Interviewer: The target is a DUF1353 domain-containing protein from Hyphomicrobiales: MRHNAFSDQIRLSRRFAGRFITNVIALAVATAAGCTSIDYQKLTTGEISGSLFVMWVGEGNNSGDGSFLFVPDPHDPLIFHRADPAAPGSTIKPGLMYTDGGSIPKIAQVFKGLSPWGYAPAYMIHDWIFIAHHCIVDGSTEKRFDQVRGIGFDDSAAILGEAIKALIATHQVAPNDVAPTAITAAVGSAVAKNLWDEKGACKSLQVSAKDIASAEAAIPGSTSKAQNLRTFQIPEAVTPSIRAVKPAKIIARLSF

The starting binder is a nanobody: EVQLVESGGGLVQPGGSLRLSCAASGFLLIRHVSSWVRQAPGKGLEWIGRIGLSGRTKYNPSLKSLVTISRDNSKNTLYLQMNSLRAEDTATYYCATQPPIQLAGDPDYWGQGTTVTVSS

Modelled complex:
């Protein structure tokens, strides 16, 4: 298990769905005033459909220094839809990606009222667009990034606001004009643009092959069992007998 | 207490149509993702389709031309419309639902089922 500063910074960047957003928001409060290219109030309302799993992965036993993953449900993957089907990025299908483990325990405490996730699903969609953009800029031709190839920086910020409006429209968060306005302004800021323009970031943002294997071992993949029943069980029946792949621990399932 | 109660099953002739209902109590269907599943005698479970929070539907590709799922939020009731019924559609039909967030160990909710028999 590695805990050096470089490894921790990379994991925090990739595991915290809001690292791009959190850093941008903090900097926007201190420095990025005046960047107002996106008007949240005028954004259309998007739509989120499908499901994803939140999983814990770690060396050997899914504990200690591991990471959290957002894993789309292979039978009903999470998809974001823009209201205009002709718009750039009219359909966004996020792939498997790291998320911050520090915020997940608070979210796991479900109480009365609205969803405790807050805007996290919207942050995940926005972070995927950034990940895919960085990989495209770095030369990737992988098809999983194709839906992002036409998205510019302004659309990346707009899509975040459209996703927040989708969460409000489905009663996952309370109506609010102040925080979403500040958030969309922050992700449309000059600081966010500098992060968008970075080159060489793709490799450090990718989920490791080992963690991909752990997620695949935990999810029943394309099996008819997963299609016929809920897949919220640990799939011990598909134990990887040879290469010692431990299934990731499924923490939660989000469904839209 | 969460409950789902299916109704509308019975005997129907081949080529006929039938609408099943699933009345929900103890929660609001608009806040859940809901599905229809069926089980023919001696067979495994077969997923029919689902309706999400926004009202978007997804269907089993082999059935999508024959079925329609809808939700009436004012009656807190889920519907399955089935058309052009054949003998192989004879099954017990279940509705199932899940909240948008399920922690490890949280259950899915199922009704007790309603039986449809397609026979001349």
């Amino acid at each position: 298990m590695r805990h050096n500063a470089f490894s921790d910074q990379i994991r925090l960047s990739r595991r915290f769905a809001g690292r791009f957003i959190t850093n941008v928001i903090a900097l926007a409060v201190a420095t990025a005033a005046g960047c107002t290219s996106i008007d949240y109030q005028k954004l259309t309302t998007g739509e989120i459909s499908g499901s994803l799993f939140v999983m814990w992965v770690g060396e050997g036993n899914n504990s200690g220094d591991g990471s959290f993953l957002f894993v789309p449900d292979p039978h009903d993957p999470l998809i974001f839809h823009r209201a205009d089907p002709a718009a750039p990025g009219s359909t966004i299908k996020p792939g498997l990606m790291y998320t911050d483990g520090g915020s997940i325990p608070k979210i796991a405490q479900v109480f009365k009222g609205l969803s405790p996730w807050g805007y996290a699903p919207a942050y995940m969609i926005h972070d995927w667009i950034f990940i895919a953009h960085h990989c495209i800029v770095d030369g990737s031709t992988e098809k999983r990034f194709d839906q992002v190839r036409g998205i510019g920086f302004d659309d990346s910020a707009a899509i975040l606001g459209e996703a927040i409006k989708a969460l409000i429209a489905t009663h996952q968060v309370a109506p609010n004009d102040v925080a979403p306005t500040a958030i969309t302004a922050a992700v449309g800021s000059a600081v966010a643009k500098n992060l968008w323009d970075e080159k060489g970031a793709c490799k450090s943002l990718q989920v490791s092959a080992k963690d991909i294997a752990s997620a695949e071992a935990a999810i029943p993949g394309s099996t008819s069992k997963a299609q016929n029943l809920r897949t919220f069980q640990i799939p011990e029946a598909v134990t990887p007998s040879i290469r010692a792949v431990k299934p990731a621990k499924i923490i939660a399932r989000l469904s839209f | 207490e969460v409950q789902l109660v299916e109704s509308g099953g019975g005997l129907v002739q081949p080529g006929g149509s039938l609408r099943l209902s699933c009345a929900a109590s103890g929660f609001l269907l608009i806040r859940h993702v809901s599905s229809w599943v069926r089980q023919a005698p001696g067979k495994g479970l077969e997923w029919i389709g689902r309706i999400g929070l926004s009202g978007r539907t997804k269907y089993n590709p082999s059935l999508k031309s024959l079925v329609t799922i809808s939700r009436d939020n004012s009656k807190n009731t889920l519907y399955l419309q089935m058309n052009s019924l054949r003998a192989e559609d004879t099954a017990t039909y279940y509705c199932a639902t899940q909240p948008p967030i399920q922690l490890a160990g949280d259950p899915d909710y199922w009704g007790q089922g309603t039986t449809v028999t397609v026979s001349s």

Where does it sit?

Designer: Its CDR3 loop runs along the target strand from I251 to S255, while CDR2 meets target E47, D76 and the terminal F256. Numbering is sequential along each chain. Every structure and outcome here is computed, not measured.

Interviewer: With that as the template, what about the swaps R50W and I101L?

Designer: Binder R50 forms a salt bridge with target D76, and binder I101 rests against target W117 and L254. The mutant badly underperforms in silico. It has no reliable pose, and neither swap can be blamed alone.

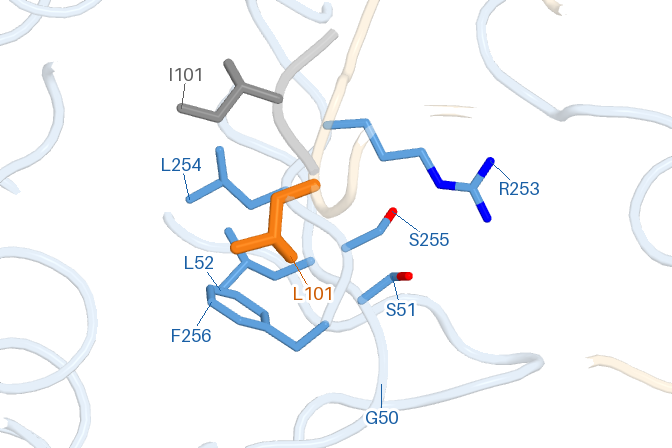
I101L laid onto the earlier pose near target L254, with the old side chain gray, the new orange and target residues blue. These views use one predicted model apiece and draw its polar contacts as dashes; the description keeps to bonds found in a majority of the models.

Interviewer: And Q98R, in CDR3?

Designer: The glutamine hydrogen-bonds to target R253 and S255. Predicted binding is greatly improved, and this becomes the template. Arginine hydrogen-bonds to target S51 and S255 and lies against R253 and S255. Its reach probably outweighs both the like charge of R253 and a lost hydrogen bond from binder R50 to target F256.

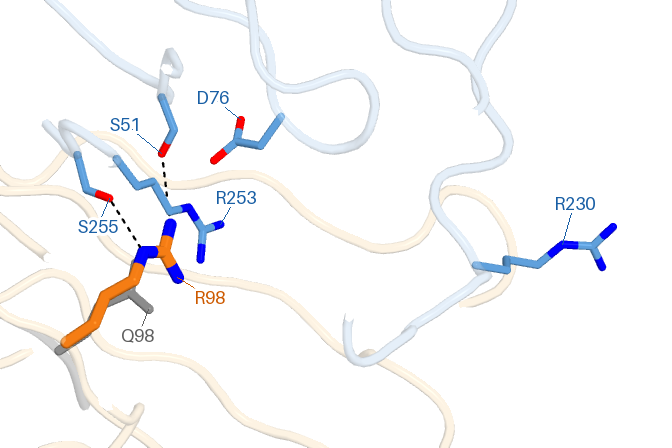
Q98R with target S51, R253 and S255.

Interviewer: What does Q102I do?

Designer: This CDR3 glutamine pairs with target R253, backbone to backbone. Predicted binding is reduced. The bond survives but the pose shifts, perhaps because a branched hydrophobic side chain suits the loop less well.

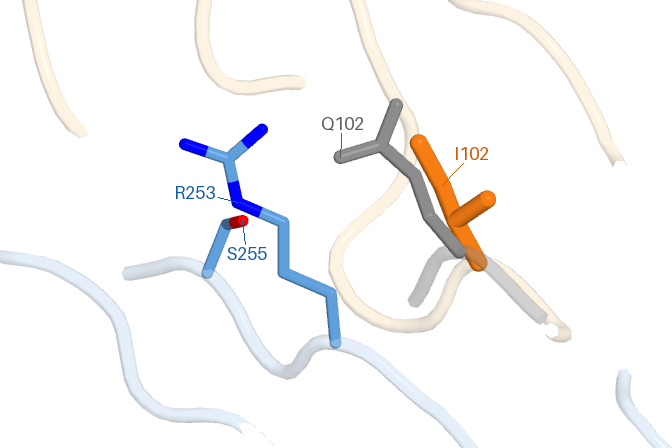
Q102I with target R253 and S255.

Interviewer: How about P100L?

Designer: The proline touches target Q172 and shares a backbone hydrogen bond with S255. The mutant underperforms heavily in silico. Leucine keeps both and adds target F256, while binder R31 gains a bond to target H171. Those contacts don't explain the loss; proline's rigidity may matter.

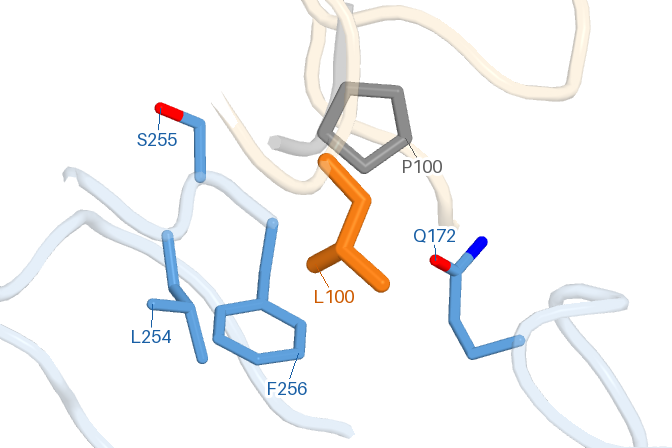
P100L with target Q172, S255 and F256.

Interviewer: R50F together with A104V?

Designer: The arginine pairs with target D76, and the CDR3 alanine grazes target I250 and I251. Predicted binding is sharply reduced. The pose shifts, with valine against I251 and phenylalanine finding no stable partner. I suspect the lost salt bridge, though the swaps aren't separated.

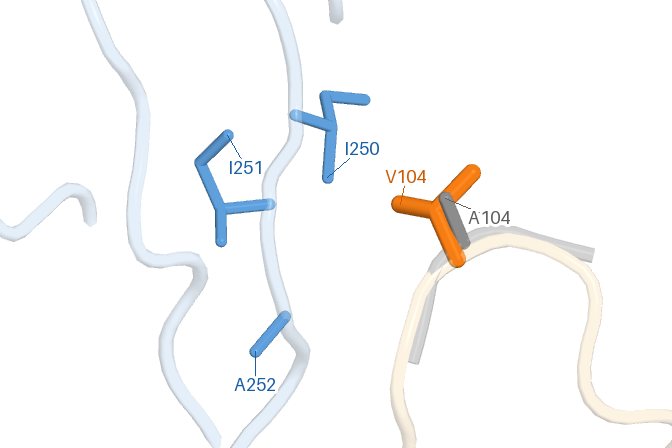
A104V with target I250 and I251.

Interviewer: What about Q102A?

Designer: Again the glutamine has its backbone bond to target R253. This mutant falls far below the template in silico. The bond remains, but the pose moves and binder R98 no longer lies against target S255. Glutamine may support the loop indirectly.

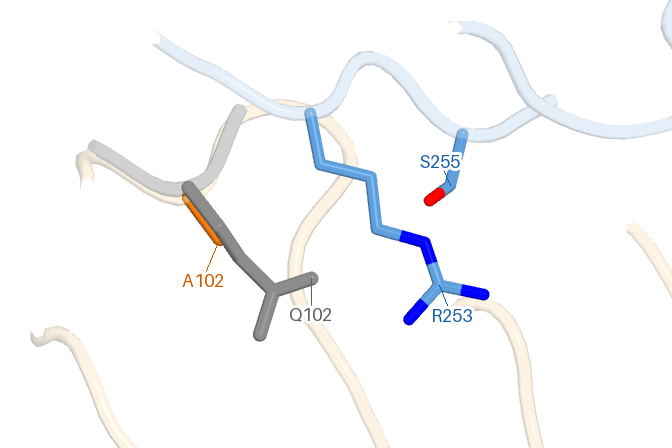
Q102A with target R253 and S255.

Interviewer: And S54D, in CDR2?

Designer: The serine hydrogen-bonds to target E47. Predicted binding is greatly reduced. No dependable pose emerges, but repulsion between neighboring carboxylates is a likely cause.

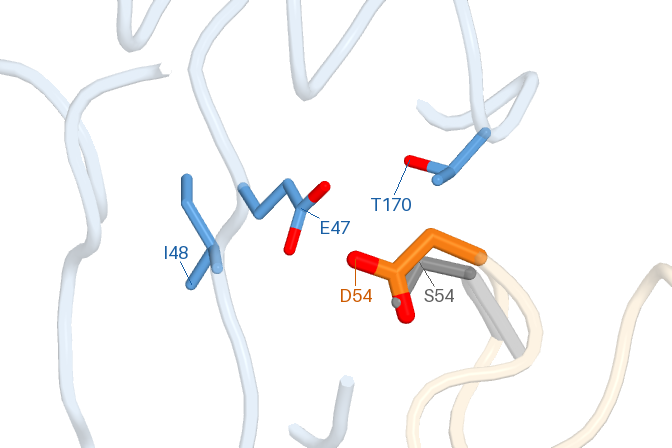
S54D with target E47, I48 and T170.

Interviewer: L28I with A104M?

Designer: The CDR1 leucine has no lasting target contact, and the alanine only brushes target I250 and I251. The pair outperforms the template in silico, so both carry forward. Isoleucine stays off the target, while methionine makes a backbone hydrogen bond with I251. Firmer strand pairing could explain it, though neither swap is tested alone.

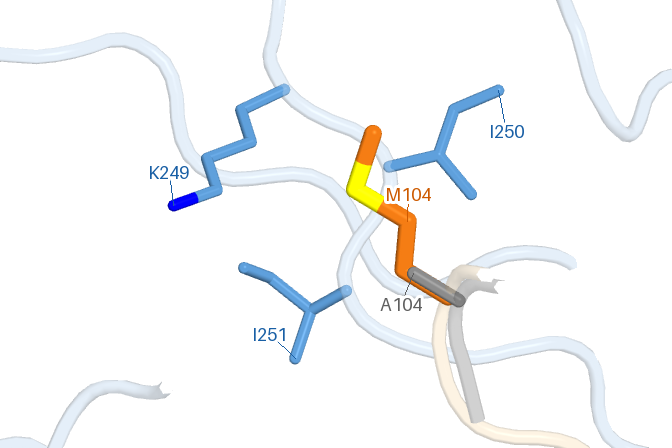
A104M with target K249, I250 and I251.

Interviewer: What if R98Q puts the glutamine back?

Designer: The arginine engages target S51, R253 and S255. Predicted binding is much reduced. Glutamine hydrogen-bonds to target R230, R253 and S255, and binder N60 meets target L229. That apparently cannot replace arginine's bond to S51 and its close fit along the strand.

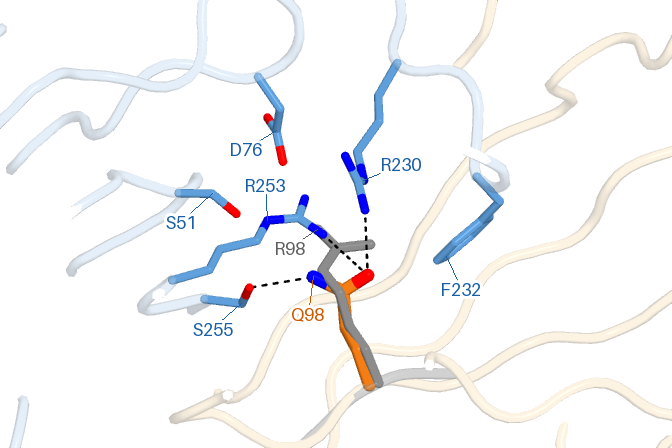
R98Q with target S51, R230, R253 and S255.

Interviewer: And D108G?

Designer: This CDR3 aspartate only skims target R253. The mutant underperforms in silico. Glycine has no stable contact, and may cost a weak charge attraction or loosen the loop.

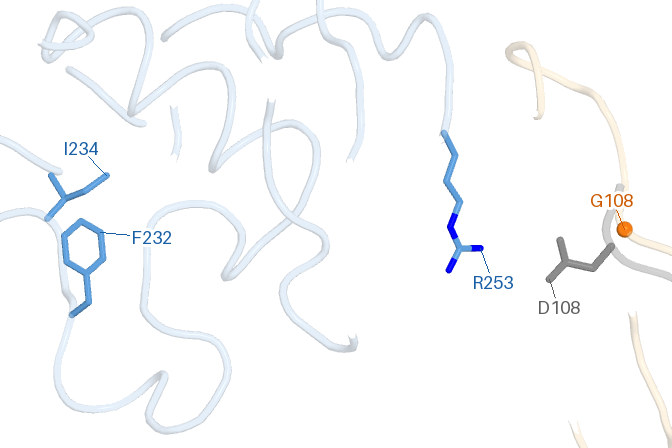
D108G with target F232, I234 and R253.

Interviewer: How does R56N fare?

Designer: This CDR2 arginine forms a salt bridge with target E47 and a hydrogen bond with H81. Predicted binding is reduced. Asparagine still touches E47, and binder L103 picks up target F111, but the shorter, neutral side chain loses both bonds, which probably costs more.

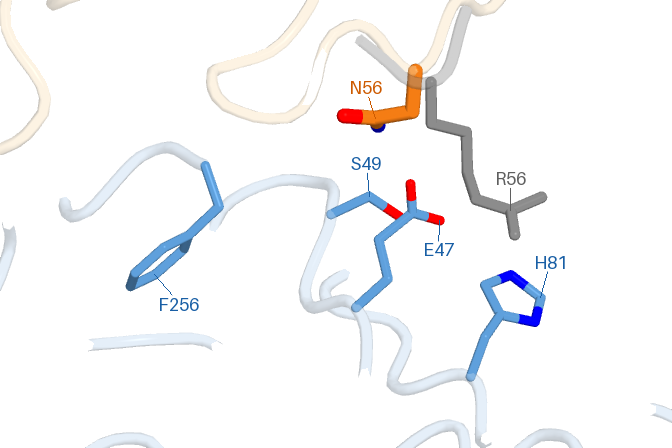
R56N with target E47 and H81.

Interviewer: R31Y with Q102D?

Designer: The CDR1 arginine leans on target H171, and the glutamine pairs with the backbone of target R253. In silico, the mutant underperforms. Both contacts persist, and aspartate even adds a salt bridge to R253, so the contacts don't account for the result.

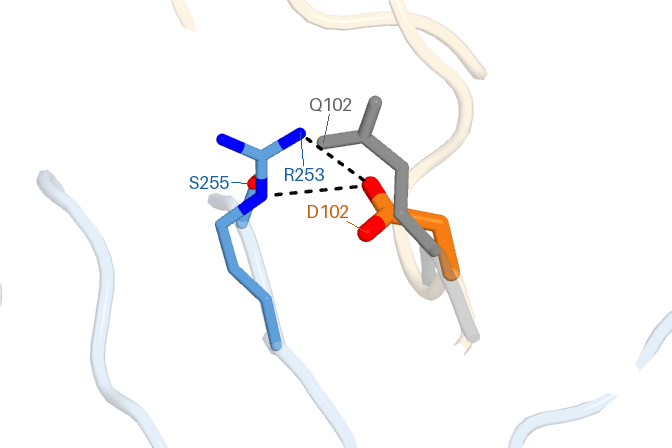
Q102D with target R253 and S255.

Interviewer: What about I30S?

Designer: This CDR1 isoleucine makes no consistent contact with the target. Predicted binding is improved, making this the template. Serine makes none either, so any reason is a guess; a small polar residue may suit the loop better.

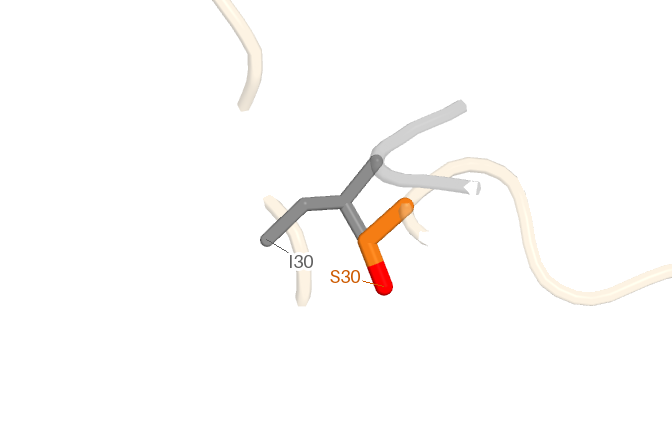
I30S, with no target residue close enough to draw.

Interviewer: And R31G, next door?

Designer: The arginine rests on target H171. The mutant underperforms by a wide margin in silico. That contact disappears and the pose shifts, suggesting the side chain braces the binder or glycine leaves CDR1 too flexible.

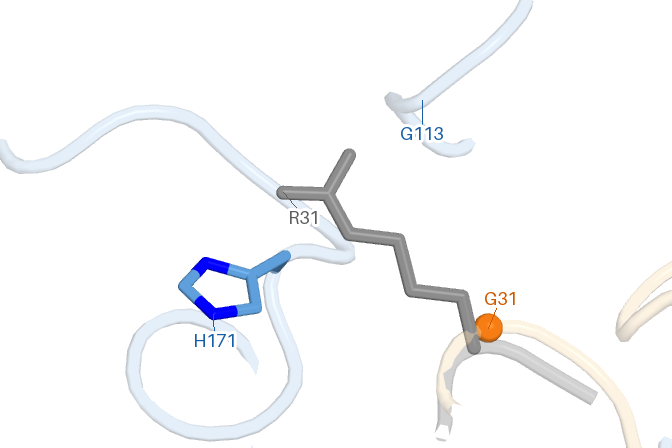
R31G with target G113 and H171.

Interviewer: What does L103I do?

Designer: This CDR3 leucine touches target A108. Predicted binding is essentially unchanged, and the template keeps leucine. Isoleucine makes the same contact, so either hydrophobic shape seems to fit.

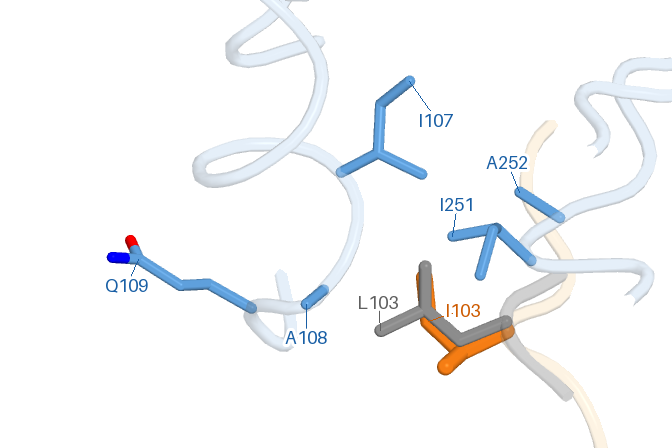
L103I with target A108 and I251.

Interviewer: V33L with R50K?

Designer: The CDR1 valine sits against target S255 and F256, and the arginine pairs with target D76. Predicted binding is reduced. Lysine preserves the salt bridge, but leucine loses F256, and binder R98 no longer nestles against S255. Disturbed packing is plausible, with either swap possibly responsible.

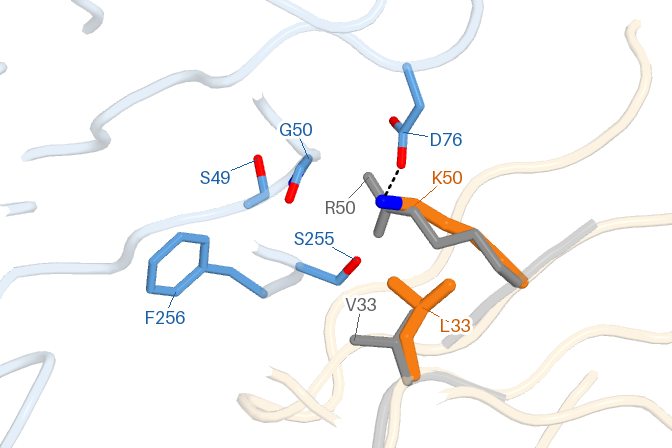
R50K and V33L with target D76, S255 and F256.

Interviewer: And K58D with I101R?

Designer: The CDR2 lysine bonds to target D76 and the backbone of H75; the isoleucine contacts target W117 and L254. The mutant severely underperforms in silico. In a different pose, aspartate meets target I79 and H81, while arginine reaches target G113, H171 and Q172. Reversing a paired charge and putting a charge into a hydrophobic contact could each be costly.

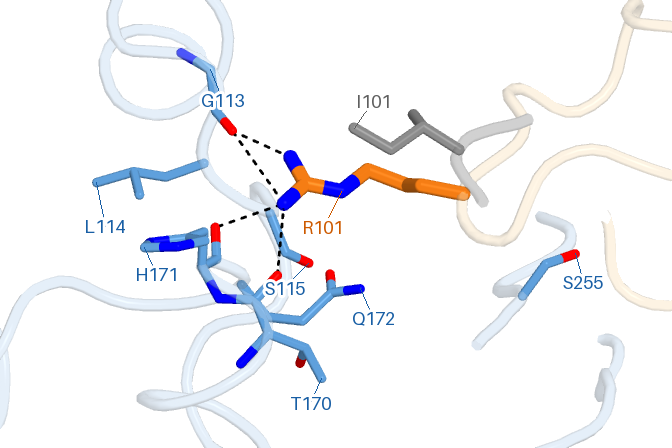
I101R near target G113, H171 and Q172, with the old binder laid onto the new pose.

Interviewer: Which design ranks highest overall?

Designer: The one carrying L28I, I30S, Q98R and A104M, which far outperforms the start in silico and has a confidently modelled interface: EVQLVESGGGLVQPGGSLRLSCAASGFILSRHVSSWVRQAPGKGLEWIGRIGLSGRTKYNPSLKSLVTISRDNSKNTLYLQMNSLRAEDTATYYCATRPPIQLMGDPDYWGQGTTVTVSS

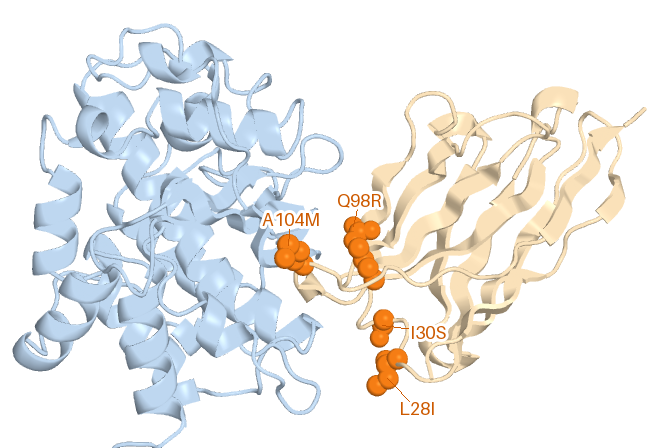
The final complex, with the target pale blue, the binder pale orange and side chains that differ from the start as orange spheres.

Interviewer: So what does this target want from a binder?

Designer: The predictions favor a CDR3 whose backbone pairs with target I251, R253 and S255. In that loop they favor R98 reaching target S51, proline at 100, glutamine at 102 and aspartate at 108. The best design also has hydrophobic side chains at binder 101 and 103, and methionine at 104, supported only alongside I28.

Opposite target E47 and D76, they favor positive binder residues R50, R56 and K58, with a small, neutral hydrogen-bond donor at 54. In CDR1, they favor serine at 30, arginine at 31 against target H171 and, less certainly, compact valine at 33.

They argue against acids facing that acidic patch, glycine at binder 31 or 108, and trading P100 or Q102 for extra contacts.